Designing a minibinder for an Oleiphilus messinensis protein

The target is the twin-arginine translocation pathway signal protein of Oleiphilus messinensis, or possibly one domain of it: MYGTIEINTQDNQSIMKRRQFLLYSAAGIASLGAGGGIWLSHSNGQPLTIESALGKLAALQGRVVISTGEWSAFQVFRHLAQSIQYSMDGFPEHKPEWFQNSVGQWAFSAFAMKGAMHHDLSEPIPGEPRWEVEGDVQSALLHLDSTLRKFAAYEGPLQPHFAYGVLAKQDYIAAHVMHLNNHLSQIRV

The starting design is a 67-residue minibinder: MKEEQEIILAKLKAVVEAALKKNPNIDKEEFVKDVLKVWDSLHPDPKENEKVRKELEEYIKKKLKER

In silico complex, binder last:
Amino acid sequence: MYGTIEINTQDNQSIMKRRQFLLYSAAGIASLGAGGGIWLSHSNGQPLTIESALGKLAALQGRVVISTGEWSAFQVFRHLAQSIQYSMDGFPEHKPEWFQNSVGQWAFSAFAMKGAMHHDLSEPIPGEPRWEVEGDVQSALLHLDSTLRKFAAYEGPLQPHFAYGVLAKQDYIAAHVMHLNNHLSQIRV
Amino acid sequence: MKEEQEIILAKLKAVVEAALKKNPNIDKEEFVKDVLKVWDSLHPDPKENEKVRKELEEYIKKKLKER
Repeated sequence: MYGTIEINTQDNQSIMKRRQFLLYSAAGIASLGAGGGIWLSHSNGQPLTIESALGKLAALQGRVVISTGEWSAFQVFRHLAQSIQYSMDGFPEHKPEWFQNSVGQWAFSAFAMKGAMHHDLSEPIPGEPRWEVEGDVQSALLHLDSTLRKFAAYEGPLQPHFAYGVLAKQDYIAAHVMHLNNHLSQIRV
Repeated sequence: MKEEQEIILAKLKAVVEAALKKNPNIDKEEFVKDVLKVWDSLHPDPKENEKVRKELEEYIKKKLKER
């Protein structure tokens, strides 16, 4: 199954958050506006930016890293890197078009508004390789860092997300950072 | 939080109805499972979500039966 979609509760700017969510939802299945996305990303205590994600990865480099979840740190880092790579190369399998064009787009909009997702951290992306439990953790971490930097600099056409469908670059940044933050919640130094 | 949850739920119900209208051959069991999975991903504490989740599940199954 794909990396599941989860959302965490946000800080209390409830009036502003409600207005943005209503506007976002009232247009049917519409993407979060640029201004609204920035505010939602900050309410999670961390901005949803490439710079924030790179900072979290840098804090892990060169250290003994422990996973508290079902996947090893090696598996987590390989999974995250692969997910980012798929946004440039294309996902191997997709949810049905009806899901992507309705429930999936709406789900992403809700996650972006809250600034977080809470998906099953042991569920692979459909068609993703099965990663070995053991491996060079620091090498996988450096590969993830490199892949994220490659994505940040990438100006070619982005491929549809397997669950959310078509995403513009800024929305894809938010999706990748939320995905990374969710998985890193199980990583300790 | 409760008021936000009601708004989120109402919009999801509208999305469900639109999806069912546009896609008459949807796999019913997969549809219920996928929509509930999205709902669960929005709510990190299942205990606080349990009653609303059940209401949502019953709503979806009702709409599927009306086809």

The site is largely helical and hydrophobic. Two binder helices lie against target W98, F99, V103, W106 and F111, with target K95, K114, H118 and E123 offering polar partners. Every structure and binding effect here is computed, not measured. Each round is compared with the reference, the best design so far.

Round 1. Binder I26, in a loop, rests on target W98. Does I26V make binding stronger, weaker or no different? Prediction: about the same, so the reference stays. The pose shifts and valine still reaches W98, suggesting that isoleucine's extra carbon adds little.

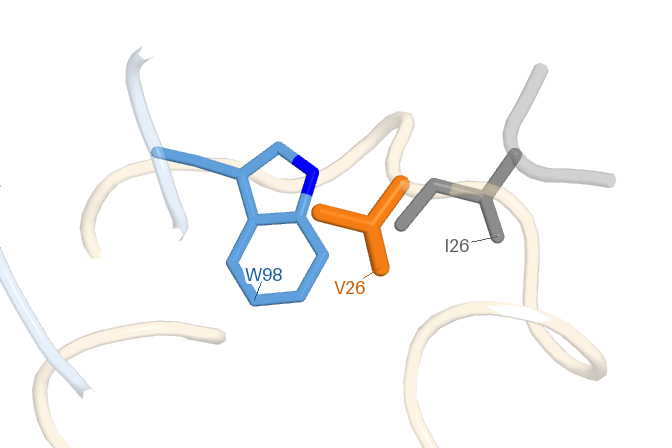
I26V beside target W98, with the old side chain gray, the new one orange and the target residue blue. These views use one predicted model apiece and draw its polar contacts as dashes; some don't hold up in repeat predictions, and the text doesn't count them.

Round 2. Binder K11 in helix 1 touches target W106, D34 in helix 2 meets target K95 and F99, and loop residue P44 touches target H118. Would K11Y/D34F/P44V compromise the hold? Prediction: yes, probably, and the set is dropped. No reliable pose emerges, and no single replacement can be blamed.

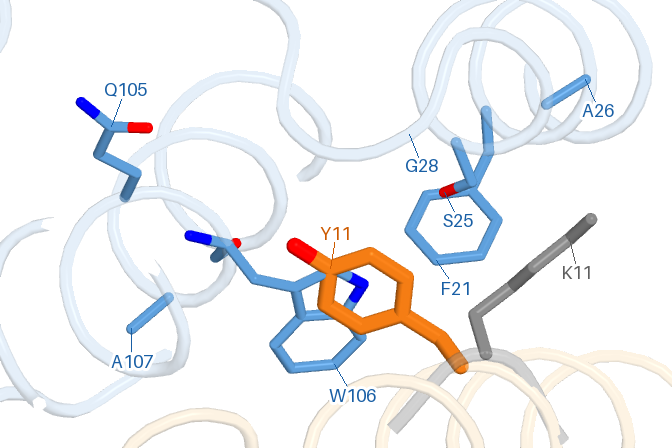
K11Y, laid onto the earlier pose, near target F21, S25 and W106.

Round 3. Binder K37 in helix 2 forms a salt bridge with target E123. True or false: K37R favors binding? Prediction: false; binding is essentially unaffected, and lysine stays. Arginine keeps the bridge in a shifted pose, so either positive side chain seems to serve.

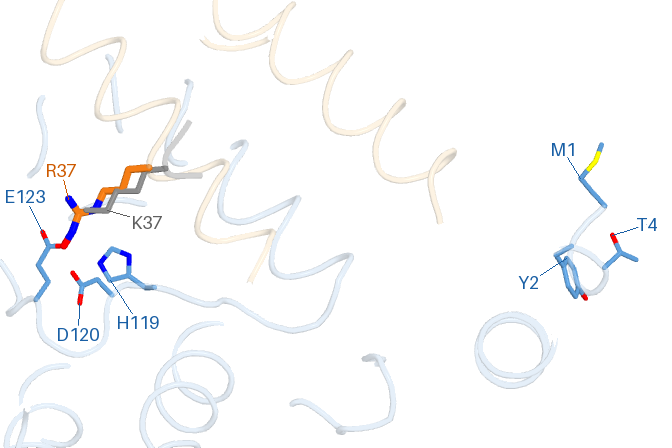
K37R with target H119, D120 and E123.

Round 4. Binder E4 in helix 1 grazes target K114. Is E4M a gain, a loss or neither? Prediction: neither, so it is not kept. Methionine settles against target M113 as the pose shifts, a hydrophobic contact with no evident benefit.

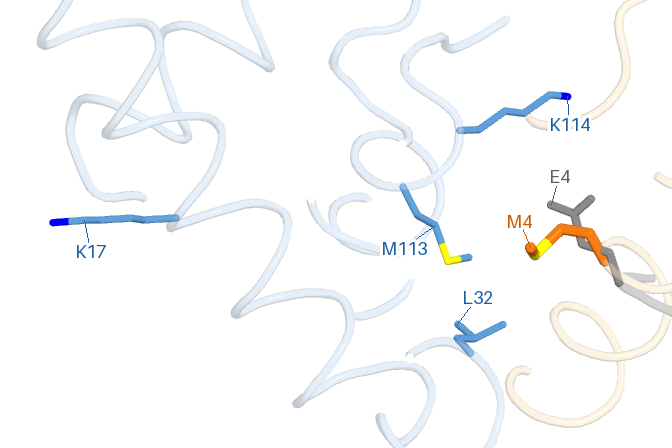
E4M with target M113 and K114.

Round 5. Binder I7 in helix 1 leans on target L22. Would I7K loosen the grip? Prediction: unlikely; it stays much the same, and the reference is unchanged. Lysine finds no lasting partner, which suggests the L22 contact is dispensable.

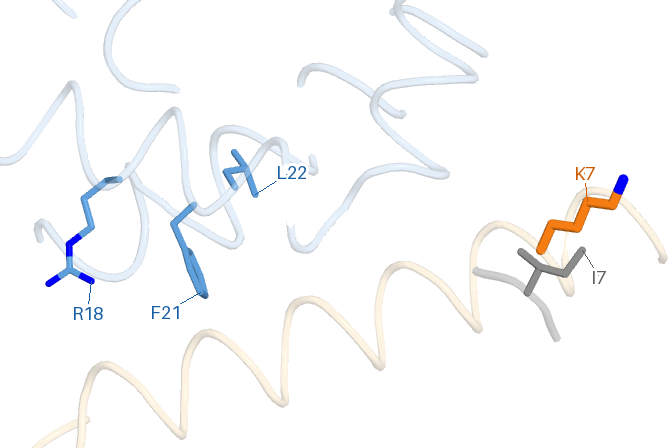
I7K with target R18, F21 and L22.

Round 6. Binder F31 in helix 2 sits against target W98. True or false: F31M favors binding? Prediction: true, and it becomes the reference. Methionine keeps that contact, while a shift brings binder E30 onto target P96. A flexible hydrophobic chain may fit the tryptophan better than a rigid ring does.

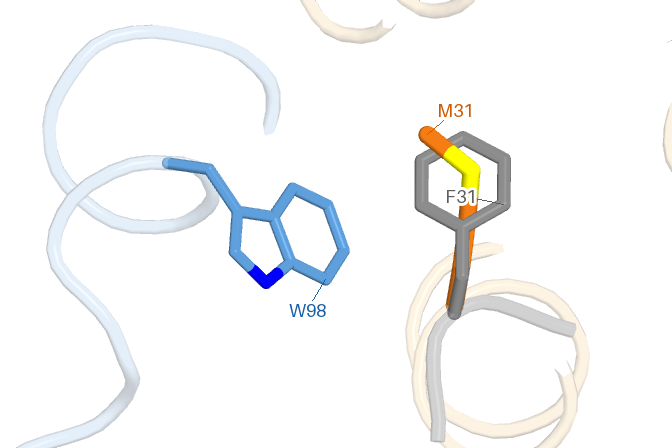
F31M beside target W98.

Round 7. Binder A19 in helix 1 only brushes target W98 and S102. Does A19G give a stronger, weaker or unchanged binder? Prediction: much weaker, so alanine stays. The variant has no dependable pose. Glycine may destabilize the helix here, or the lost methyl group may matter more than its light contacts imply.

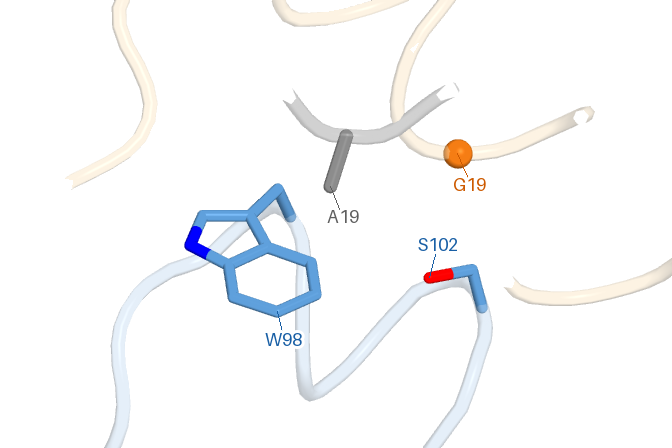
A19G with target W98 and S102.

Round 8. Binder L12 in helix 1 presses on target W106. Would L12V compromise the hold? Prediction: yes, probably, and leucine is retained. Valine still touches W106, but the pose moves. Despite new contacts elsewhere, binder V38 loses target F99 and V103, so the shorter, branched side chain may seat the binder less well.

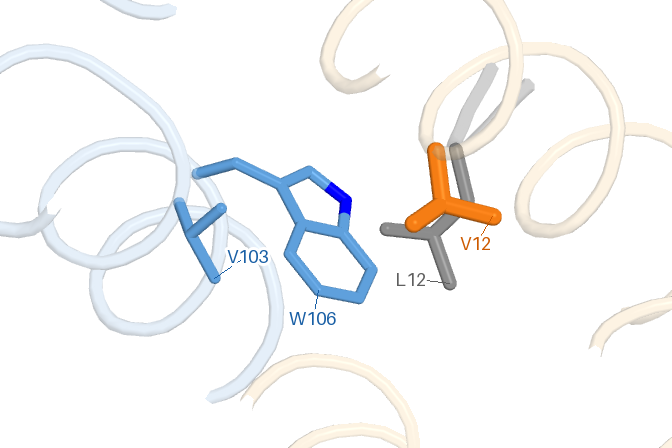
L12V with target V103 and W106.

Round 9. Binder E4 grazes target R18 and K114, and A19 grazes target W98 and S102. Binder L42 in helix 2 nestles among target W106, A110 and F111. True or false: E4D/A19L/L42S favors binding? Prediction: false; binding weakens, and the set is dropped. Binder D4 has no stable partner, L19 lies against target W98 and S102, and S42 keeps only target F111. Losing leucine's hydrophobic bulk at 42 is a plausible cause, but it is not tested alone.

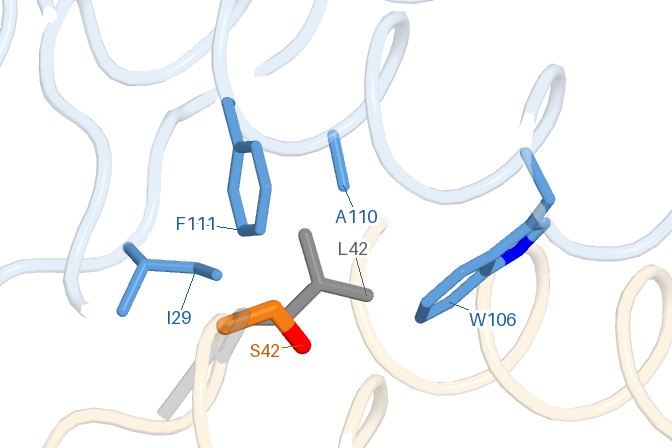
L42S, with the old binder laid onto the new pose, near target W106, A110 and F111.

Round 10. Binder K11 lies against target A26 and W106. Is K11G stronger, weaker or no different? Prediction: stronger, and it is carried forward. In the shifted pose, glycine only skims W106 and binder V38 loses target V103. These contacts do not explain the gain, though removing a long charged chain may ease crowding.

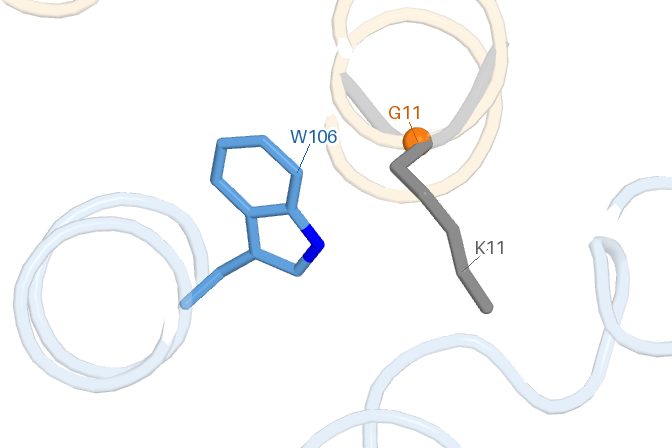
K11G, with the old binder laid onto the new pose, beside target W106.

Round 11. Binder I7 now touches target G35 and W39. Would I7A weaken the hold? Prediction: unlikely; it probably tightens, giving a new reference. The pose shifts again, and alanine just brushes target L32. The contacts offer no clear reason for the improvement.

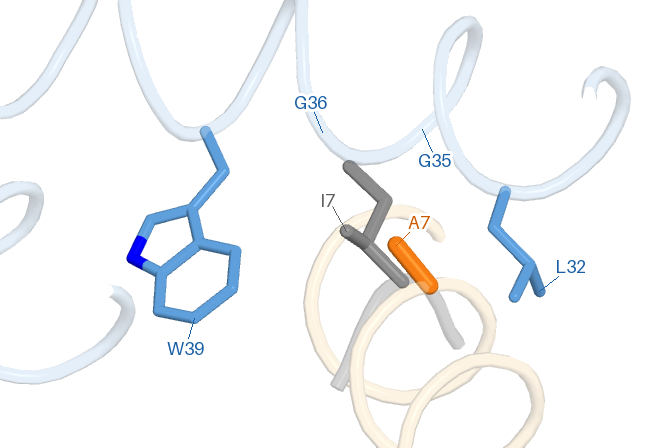
I7A with target L32, G35 and W39.

Round 12. Binder E3 in helix 1 has no regular partner. In helix 2, V38 fits against target F99, V103 and A107, and D40 grazes target H118. True or false: E3Y/V38M/D40H favors binding? Prediction: false; binding is far weaker, and the reference stands. Binder Y3 reaches target I38, M38 adds target F111, and H40 still grazes target H118. However, the pose shifts and contacts break elsewhere, including the salt bridge from binder E4 to target K114. Methionine may be too long, but the three effects cannot be separated.

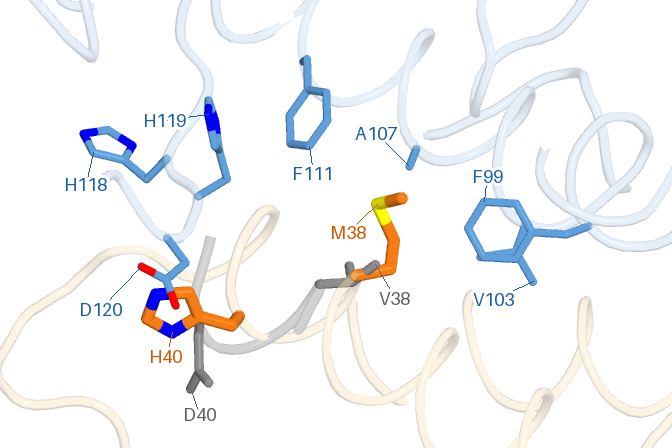
V38M/D40H with target F99, V103, A107, F111 and H118.

Round 13. Binder D34 forms a salt bridge with target K95 and touches target F99. Is D34S a gain, a loss or neither? Prediction: neither, and it is not adopted. Serine keeps the F99 contact without the bridge, so that charge pair seems to contribute little.

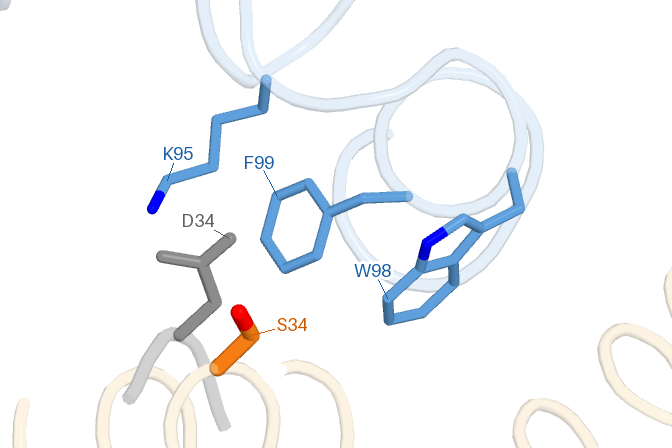
D34S with target K95, W98 and F99.

Round 14. Binder M1 at the chain's start and A18 in helix 1 make no lasting target contact, while D34 meets target K95 and F99. Would M1G/A18K/D34E compromise the hold? Prediction: unlikely; it probably tightens, and all three join the reference. Binder G1 stays free, K18 lies on target I29, and E34 keeps both partners. With the pose shifted, binder E30 gains a hydrogen bond to target W98. Longer reach at 18 or 34 may help, though no replacement earns individual credit.

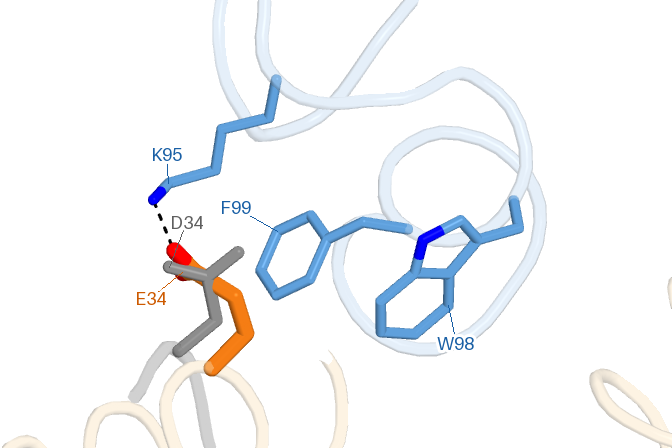
D34E with target K95, W98 and F99.

Round 15. Binder L12 still rests on target W106. True or false: L12F favors binding? Prediction: false; binding weakens, so leucine stays. Phenylalanine touches W106 too, but target K114 loses its salt bridge with binder E4 and trades packing against binder L42 for a backbone hydrogen bond. Since valine also falls short, shape probably matters beyond hydrophobicity.

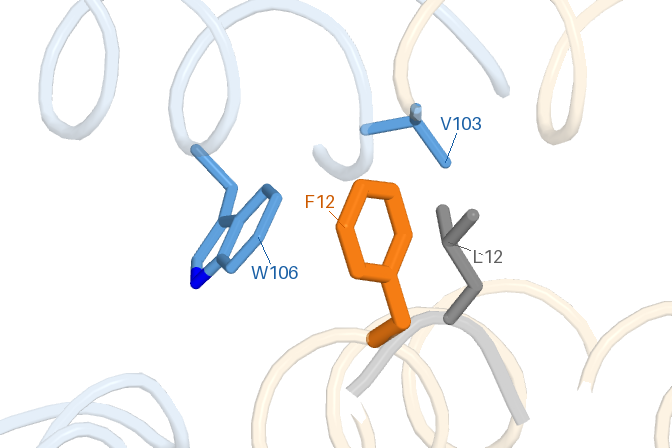
L12F with target V103 and W106.

Round 16. Binder E3 grazes target R18 and L22, and E34 meets target K95 and F99. Binder S41 in helix 2 touches target F111 and hydrogen-bonds to target H118 and H119. Is E3D/E34G/S41N stronger, weaker or unchanged? Prediction: weaker, and it is discarded. Binder D3 skims target L22, G34 loses the salt bridge and most of its packing, and N41 touches target H119 without the hydrogen bond. Serine's tolerance at 34 suggests that lost packing, a looser helix or the missing hydrogen bond could matter more than charge.

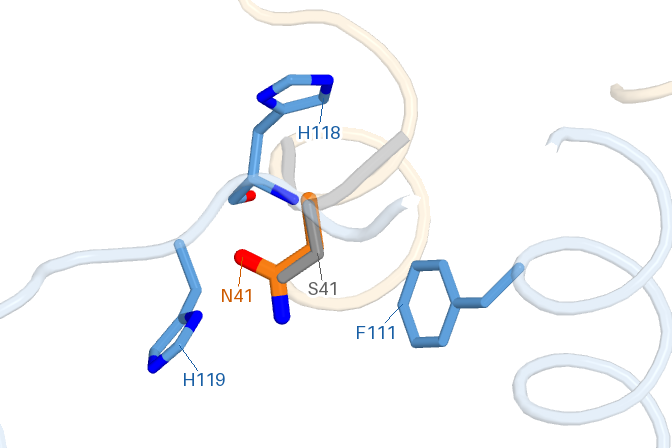
S41N with target F111, H118 and H119.

Round 17. Binder A7 now sits against target L22. Would A7L loosen the grip? Prediction: unlikely; it stays about the same, and alanine is kept. Leucine finds no consistent partner, so position 7 seems to follow no simple size rule.

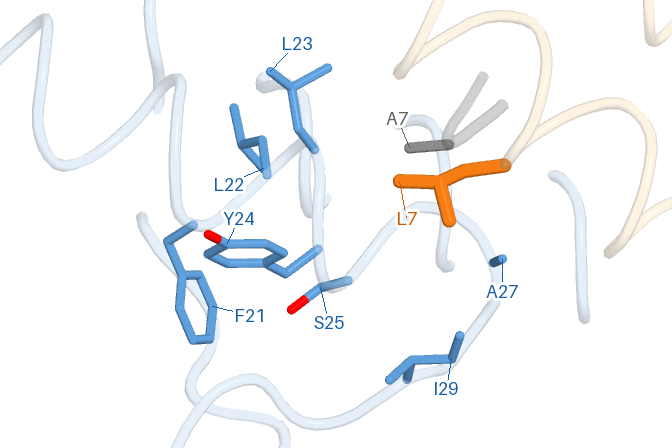
A7L with target F21, L22 and S25.

The best design comes from round 14, carries M1G/I7A/K11G/A18K/F31M/D34E, and is predicted to bind far better than the start: GKEEQEAILAGLKAVVEKALKKNPNIDKEEMVKEVLKVWDSLHPDPKENEKVRKELEEYIKKKLKER

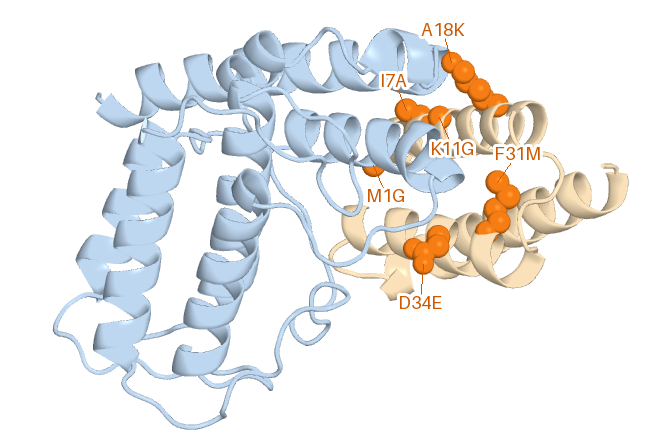
The final complex, with the target pale blue, the binder pale orange and side chains that differ from the start as orange spheres.

The predictions favor a well-fitted hydrophobic face. In the confidently modelled final interface, binder I8, L12, V15 and L42 surround target W106, and L42 also reaches target A110 and F111. Binder V38 covers target F99, V103 and A107, while binder N23, I26, E30 and M31 gather around target W98. Single replacements support leucine at 12, methionine at 31, alanine at 19 and glycine at 11, whose backbone ends up hydrogen-bonded to target S25. Alanine beats isoleucine at 7, though leucine later does about as well.

Polar contacts complete the model: binder E4, E34 and K37 pair with target K114, K95 and E123, respectively, and binder S41 bonds to target H118 and H119. Arginine also serves at 37, and the charge at 34 appears optional.

The predictions disfavor glycine at 19 and either valine or phenylalanine at 12. With less certainty, because they appear only in combinations, they also caution against aromatics at 11 and 34, glycine at 34, methionine at 38, asparagine at 41 and serine at 42.